# A nanobody against a DNA polymerase beta domain

The target is a DNA polymerase beta domain protein region from Bacteroidota. The site spans a helical face of aromatic and charged residues, a neighboring strand and nearby loops.

Target sequence: MTRQAFIQAVKQVIQQIDPQAEVWLFGSQARGDARPDSDWDFLMLTDMPVDRRFKYAVWDRLNDLELDAERVISTRIHNKTQWHQLAVTDLYQTVQQEGKRL

Starting nanobody: QVQLVESGGGVVQPGRSLRLSCAASGFNFSMYVPGWYRQAPGKQRELVAYISGVDAYTRYADSVKGRFTISRDNSKNTMYLQMNSLKPEDTAVYYCARFDIHGQDFRYWGQGTQVTVSS

Co-folded model of the target and the binder:
């Protein structure tokens, strides 16, 4: 599976759950300095309520994709409104600085 | 402090079995999504088995279905990977992991245990 095909597969899995979700790539894969064993860091921003049940549903779908992709996926999931309340965090600033909206 | 320690690796002939163990401290496996990864030389780390957070059923990569079984023993806070009918392509360092679903989505890794399948 090529890099671009993998990125689109992750986006499609997330958007099957919420077609309105924002999907961002960040971290070393977004910067272009990833090592061969680097994780793939994604952020899902959604208007849906983000509780434990919702996270499990998203995560199980991405883990099924991970089984086929031979890659390690790390996905952060936040509600859009609550995301902006995290502006002082390192994660928020990292995504703002290097993130790519997919 | 979260810690994962893998054990049970070794050198075995094709067709034989091994059972890997992953002892956890600092958290309970029942509260997280546990999984087994492997990394062969020159390859990326890949997920081979996990226990679903939605329905608690086990999931497997196609390359190991029918041969590997993931399980856990909550009384020992330990996860297992039973590996049967081992093949040379199963040669890798095996890592246990957990996925933090409470908002961080960080994986925690053990140090790994080497499995070598060769004649």
């Amino acid at each position: 599976m090529t890099r671009q095909a993998f990125i689109q597969a992750v986006k499609q899995v997330i958007q099957q759950i919420d077609p309105q979700a924002e999907v961002w790539l960040f971290g070393s894969q977004a910067r272009g300095d990833a090592r061969p064993d680097s994780d793939w860091d994604f952020l899902m921003l959604t208007d849906m309520p983000v509780d434990r049940r919702f996270k499990y549903a998203v995560w199980d779908r991405l883990n099924d994709l991970e089984l086929d992709a031979e890659r390690v996926i790390s996905t952060r999931i936040h509600n859009k409104t609550q995301w902006h309340q995290l502006a002082v965090t390192d994660l928020y600033q990292t995504v703002q600085q290097e993130g790519k909206r997919l | 402090q979260v810690q994962l320690v893998e054990s049970g690796g070794g050198v075995v002939q094709p067709g034989r079995s091994l059972r890997l163990s992953c002892a956890a401290s600092g958290f309970n496996f029942s509260m997280y999504v546990p999984g087994w990864y492997r990394q062969a030389p020159g390859k990326q780390r890949e997920l081979v088995a996990y226990i679903s957070g939605v329905d608690a059923y086990t999931r497997y990569a196609d390359s190991v279905k029918g041969r590997f079984t993931i399980s856990r023993d909550n009384s020992k806070n330990t996860m297992y990977l039973q590996m049967n009918s081992l093949k040379p392509e199963d040669t890798a360092v095996y890592y246990c992991a957990r996925f933090d679903i409470h908002g961080q989505d960080f994986r925690y890794w053990g140090q790994g245990t080497q499995v070598t399948v060769s004649s």

All structures and shifts in binding here come from computation, not experiment. Residues are numbered sequentially along each chain, not by an antibody scheme. Each round changes the template, the best nanobody so far, and is compared with it.

## CDR3 and CDR2 along the helix and strand

Q: In CDR3, F99 packs against target W59. What does F99W do?

A: Predicted affinity rises, and this becomes the template. W99 keeps the same partner, and its larger ring may bury more surface.

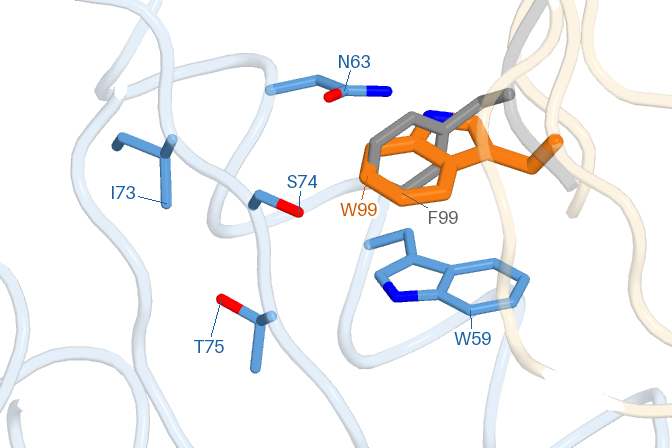
F99W near target W59, with the old side chain gray, the new one orange and target residues blue. Dashes in these pictures mark polar contacts in a single prediction; the description keeps to bonds found in a majority of the models.

Q: Binder D105 rests against target K55 and W59, forming a salt bridge with K55. How does D105G fare?

A: It scores about the same, so the template stays. Glycine only grazes the target, and binder W99 loses its packing on W59. The contacts do not explain why this costs so little.

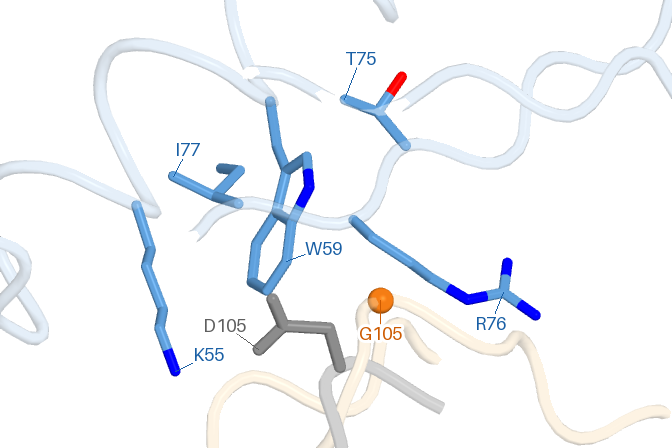
D105G beside target K55, W59 and T75.

Q: In CDR2, R59 forms a salt bridge with target D64. What follows from R59F?

A: Predicted affinity falls sharply, and no reliable complex emerges. Phenylalanine cannot pair with the carboxylate, which is the likely cause.

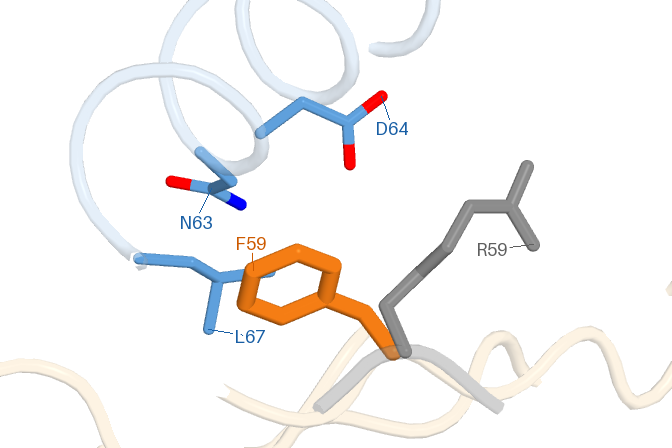
R59F laid onto the template's pose, near target N63, D64 and L67.

Q: CDR3's Q104 just brushes target R76. What about Q104D?

A: Predicted binding is essentially unchanged, and the template stands. D104 packs against R76, but the opposite charges bring no evident benefit.

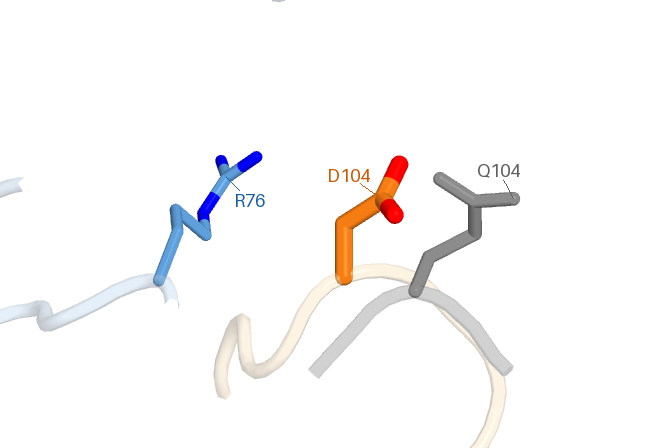
Q104D beside target R76.

Q: D105N removes the charge that pairs with target K55, next to W59. What is the effect?

A: The score holds level, so D105 stays. Asparagine makes only glancing contact with target R76, again suggesting that this template can spare the salt bridge.

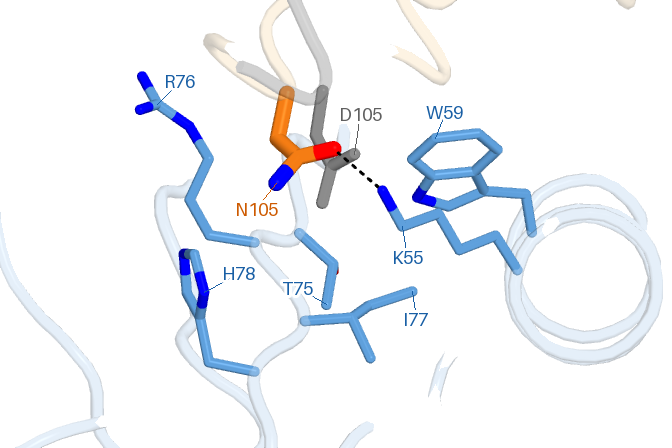
D105N near target K55, W59 and R76.

Q: CDR2's V54 packs against target Y56 and D60, its backbone bonding to D60, while D105 meets target K55 and W59. How does V54R/D105E do?

A: The pair is predicted to bind more weakly, with no dependable pose. Arginine may crowd the helix, but neither change is tested alone.

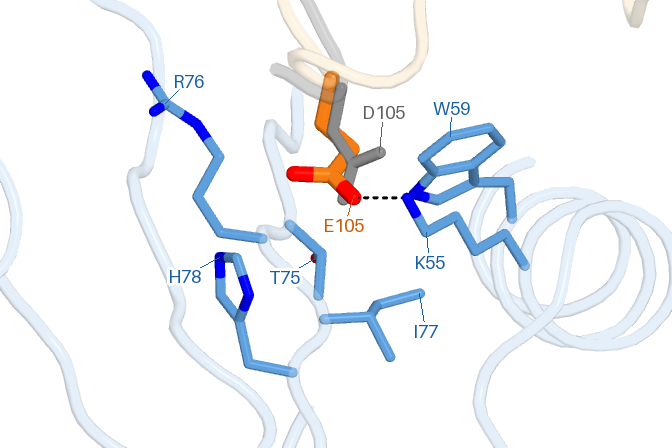
D105E near target K55, W59 and R76.

Q: R59S puts a small polar residue in place of target D64's salt bridge partner. What happens?

A: It is far inferior by the score, and its placement is uncertain. Serine probably lacks both the reach and the charge to engage D64.

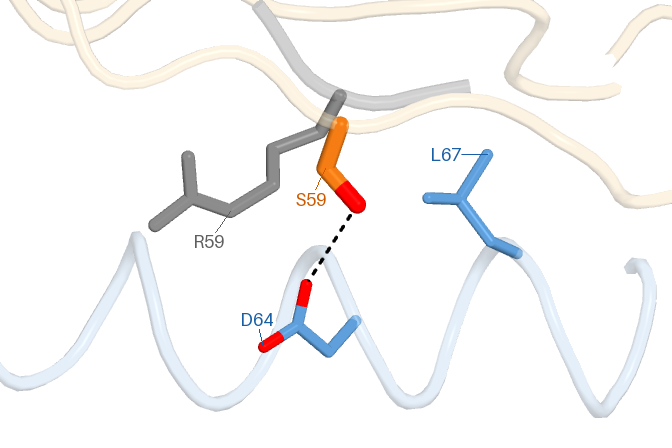
R59S with target D64 and L67.

Q: And R59Q, with a longer polar side chain opposite target D64?

A: Predicted affinity again falls steeply, leaving no trustworthy pose. Aromatic, small and amide replacements all lack positive charge, which points to the salt bridge as the feature that matters.

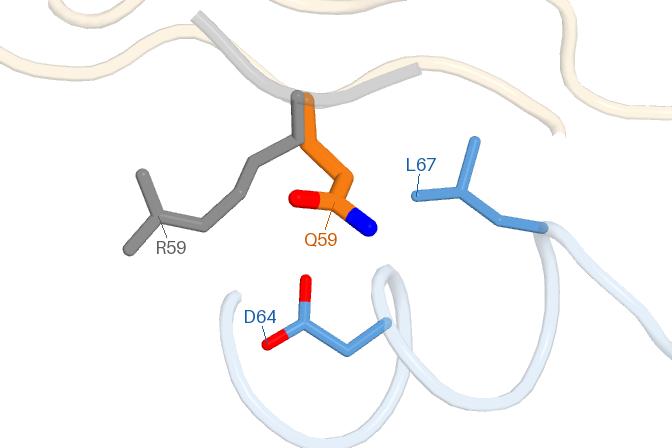
R59Q laid onto the template's pose, near target D64 and L67.

## CDR1 and the edge of the site

Q: Binder S30 has no lasting contact with the target. What does S30R bring?

A: The variant is predicted to bind more tightly and becomes the template. R30 has no steady partner either, so contacts do not explain the gain.

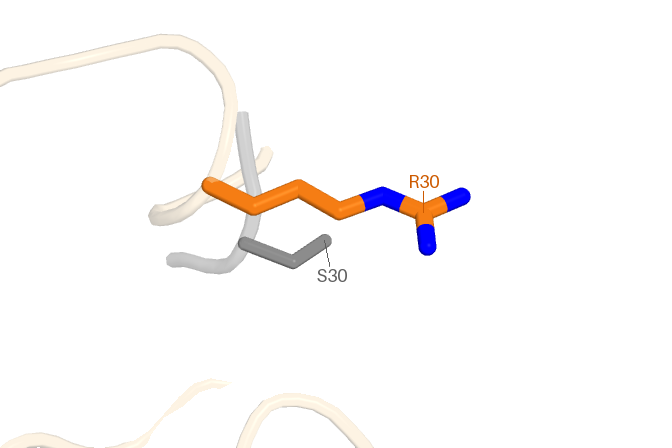
S30R, with no target residue close enough to draw.

Q: Binder V33 lies against target Y56. How does V33Y compare?

A: It is inferior by the score. Y33 still packs there and adds a backbone hydrogen bond to Y56, while binder M31 gains one to target R52. The extra bonds do not account for the decline; perhaps the larger ring strains the fit.

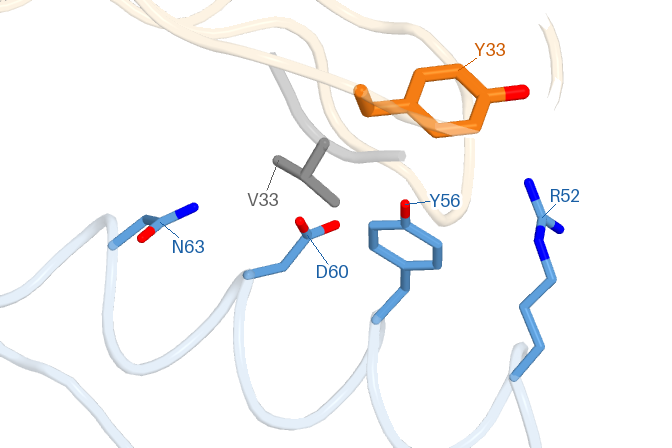
V33Y among target R52, Y56, D60 and N63.

## The acidic face and the adjoining strand

Q: CDR2's Y50 hydrogen-bonds to target D64 and the D60 backbone, and packs against N63 and L67. Binder D105 now touches target K55, W59, R76 and the I77 backbone. What does Y50W/D105N do?

A: Predicted affinity falls a long way, and the complex cannot be placed with confidence. Since D105N alone is neutral on an earlier template, suspicion rests on tryptophan, which is bulkier than tyrosine and lacks its hydroxyl.

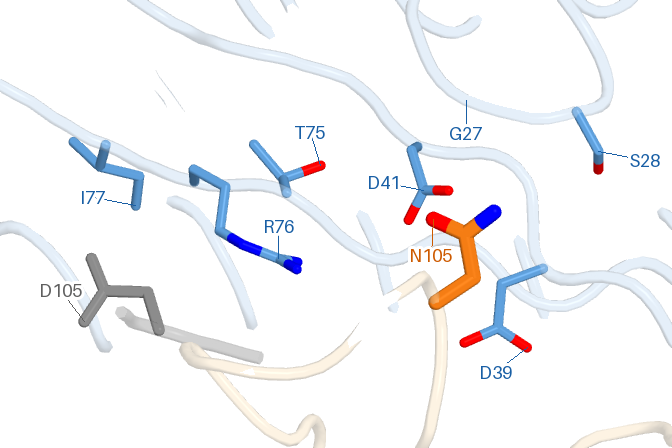
D105N laid onto the template's pose, near target T75, R76 and I77.

Q: Binder R59 pairs with target D64, while CDR3's R107 pairs with target E66 and bonds to the I73 backbone. What comes of R59F/R107L?

A: It is predicted to bind far more weakly, with no settled pose. Both changes remove positive charge facing acidic residues, but R59F is so costly alone that the share of R107L is unknown.

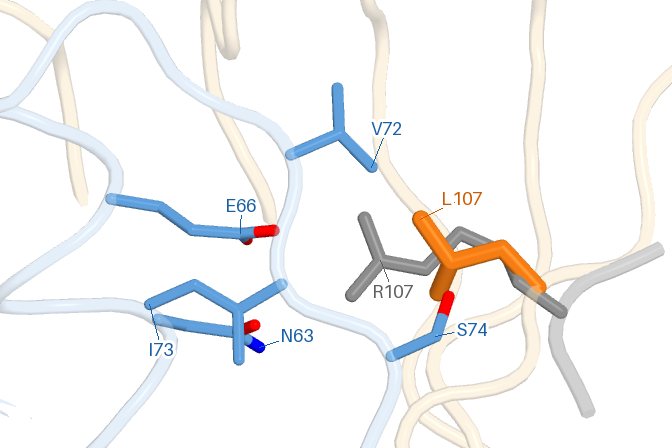
R107L laid onto the template's pose, near target E66, V72 and I73.

Q: CDR2's Y57 has no steady partner, and CDR3's F106 skims target R76. How does Y57R/F106Q fare?

A: It is far superior by the score and becomes the template. Q106 hydrogen-bonds to R76, while R57 makes no lasting contact. Binder Y32 now packs against target Y56 and W59 and bonds to N63. Meanwhile, binder M31 and V33 lose their contacts with Y56, and V54 stops packing on target D60. The new bond and the shifted CDR1 may both help, though neither change can take sole credit.

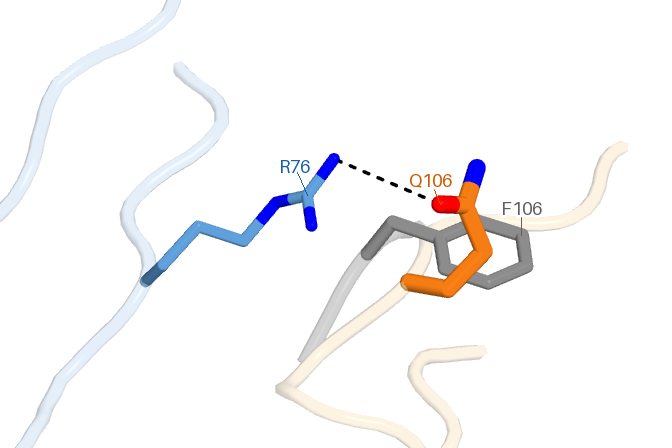
F106Q beside target R76.

## The loops around target W59 and D60

Q: CDR3's I101 packs against target R52, K55, Y56 and W59, with a backbone bond to K55. What does I101P do?

A: Predicted affinity falls. Proline keeps the bond but loses the packing on K55. Binder Y32 lets go of target W59 and N63, and Q104 of target L91, although V33 and V54 regain their earlier packing. The rigid ring may reshape the loop and unsettle its neighbors.

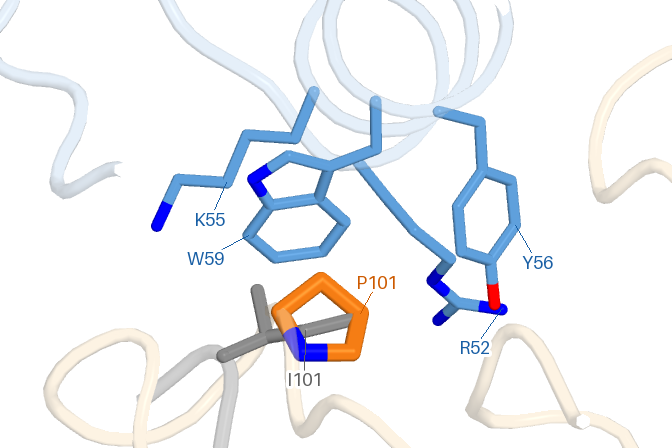
I101P among target R52, K55, Y56 and W59.

Q: CDR2's G53 bonds through its backbone to target D60, and D105 contacts target K55, W59, R76 and I77. What about G53T/D105T?

A: This variant is inferior by the score. T53 adds a hydrogen bond to D60, but T105 only grazes target S74 and R76. Binder V54 and W99 gain packing, while Y32 loses target W59 and N63, and framework Y37 stops packing on target E66. The losses seem to outweigh the gains, and either change could be responsible.

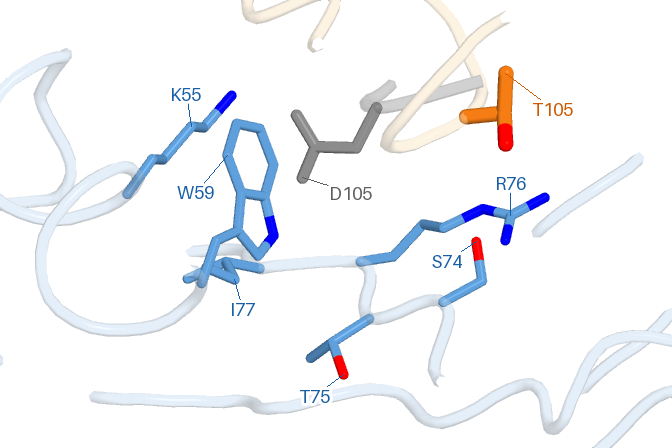
D105T near target K55, W59, S74 and R76.

Q: CDR3's G103 makes no steady target contact. What is the effect of G103I?

A: Predicted affinity hardly moves, and the template is kept. Isoleucine finds no partner either, and binder I101 loses its backbone bond to target K55 at no apparent cost.

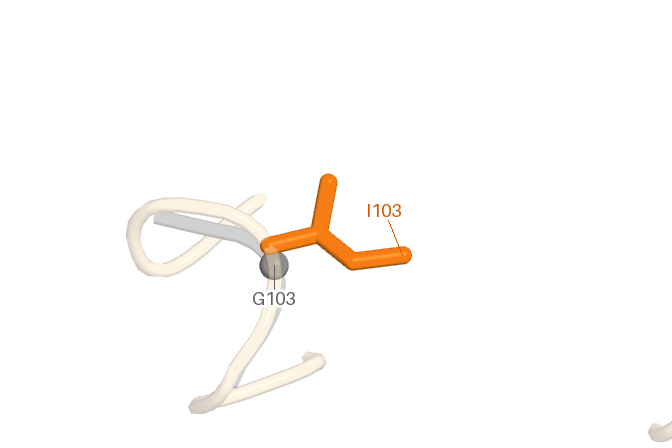
G103I, with no target residue near enough to show.

Q: CDR1's P34 lightly touches target N63, while D105 reaches target K55, W59, R76 and I77. How does P34M/D105L do?

A: It is predicted to bind much more weakly. M34 has no steady contact, and L105 packs against target W59 and T75 without aspartate's polar bonds. Despite new framework contacts, binder Y32 loses target Y56, W59 and N63. Removing proline may disturb CDR1, though the two changes cannot be separated.

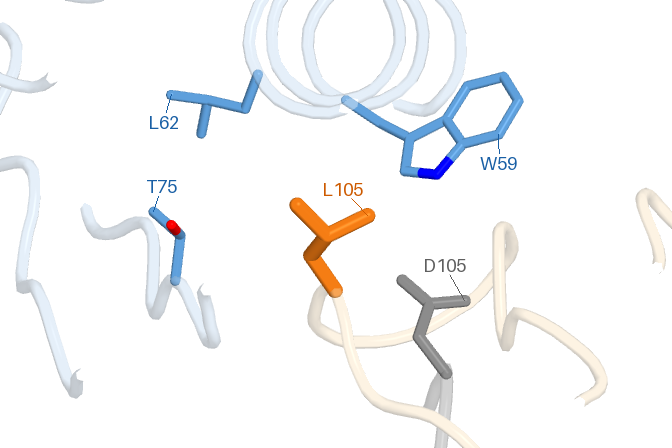
D105L near target W59, L62 and T75, with the old binder laid onto the new pose.

Q: Binder Y50 packs against target N63, D64 and L67, bonding to D64 and the D60 backbone. What follows from Y50E?

A: Predicted affinity falls heavily, and no convincing pose remains. Glutamate gives up the ring and is probably repelled by the two aspartates.

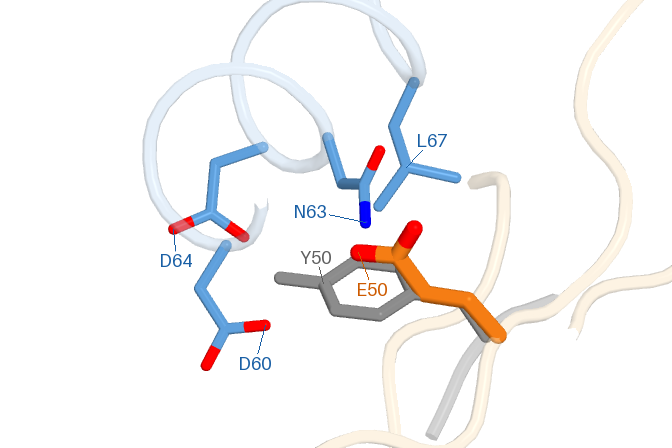
Y50E laid onto the template's pose, near target D60, N63, D64 and L67.

## The whole interface

The best design carries S30R/Y57R/F99W/F106Q and is predicted to bind far more tightly than the start, in a confidently modelled pose.

Final nanobody: QVQLVESGGGVVQPGRSLRLSCAASGFNFRMYVPGWYRQAPGKQRELVAYISGVDARTRYADSVKGRFTISRDNSKNTMYLQMNSLKPEDTAVYYCARWDIHGQDQRYWGQGTQVTVSS

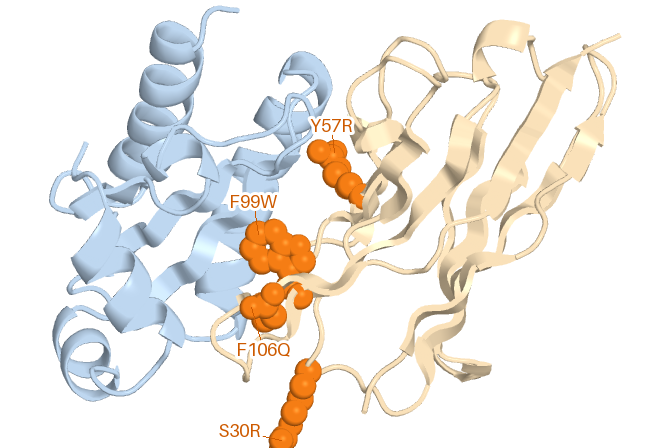
The final complex, with the target pale blue, the binder pale orange and side chains that differ from the start as orange spheres.

On the target's acidic helix, the predictions favor binder R59 as a positive partner for D64, and Y50 for its ring and hydroxyl. Binder S52, G53 and V54 supply hydrogen bonds to target D60. Framework Y37, L47 and W109 cover the patch around target E66 and V72, though they go untested.

Around target Y56 and W59, the predictions favor aromatic and hydrophobic packing from binder Y32, W99 and I101. Along the strand, the modelled complex relies on polar contacts from binder Q104 through R107, including Q106 to target R76. Binder R30 and R57 belong to the best combination without any steady contact.

The predictions argue against neutral residues at binder position 59, an acid or probably a larger ring at 50, tyrosine at 33 and proline at 101. Positions 103 to 105 tolerate the single changes tried, but none of those raises predicted affinity.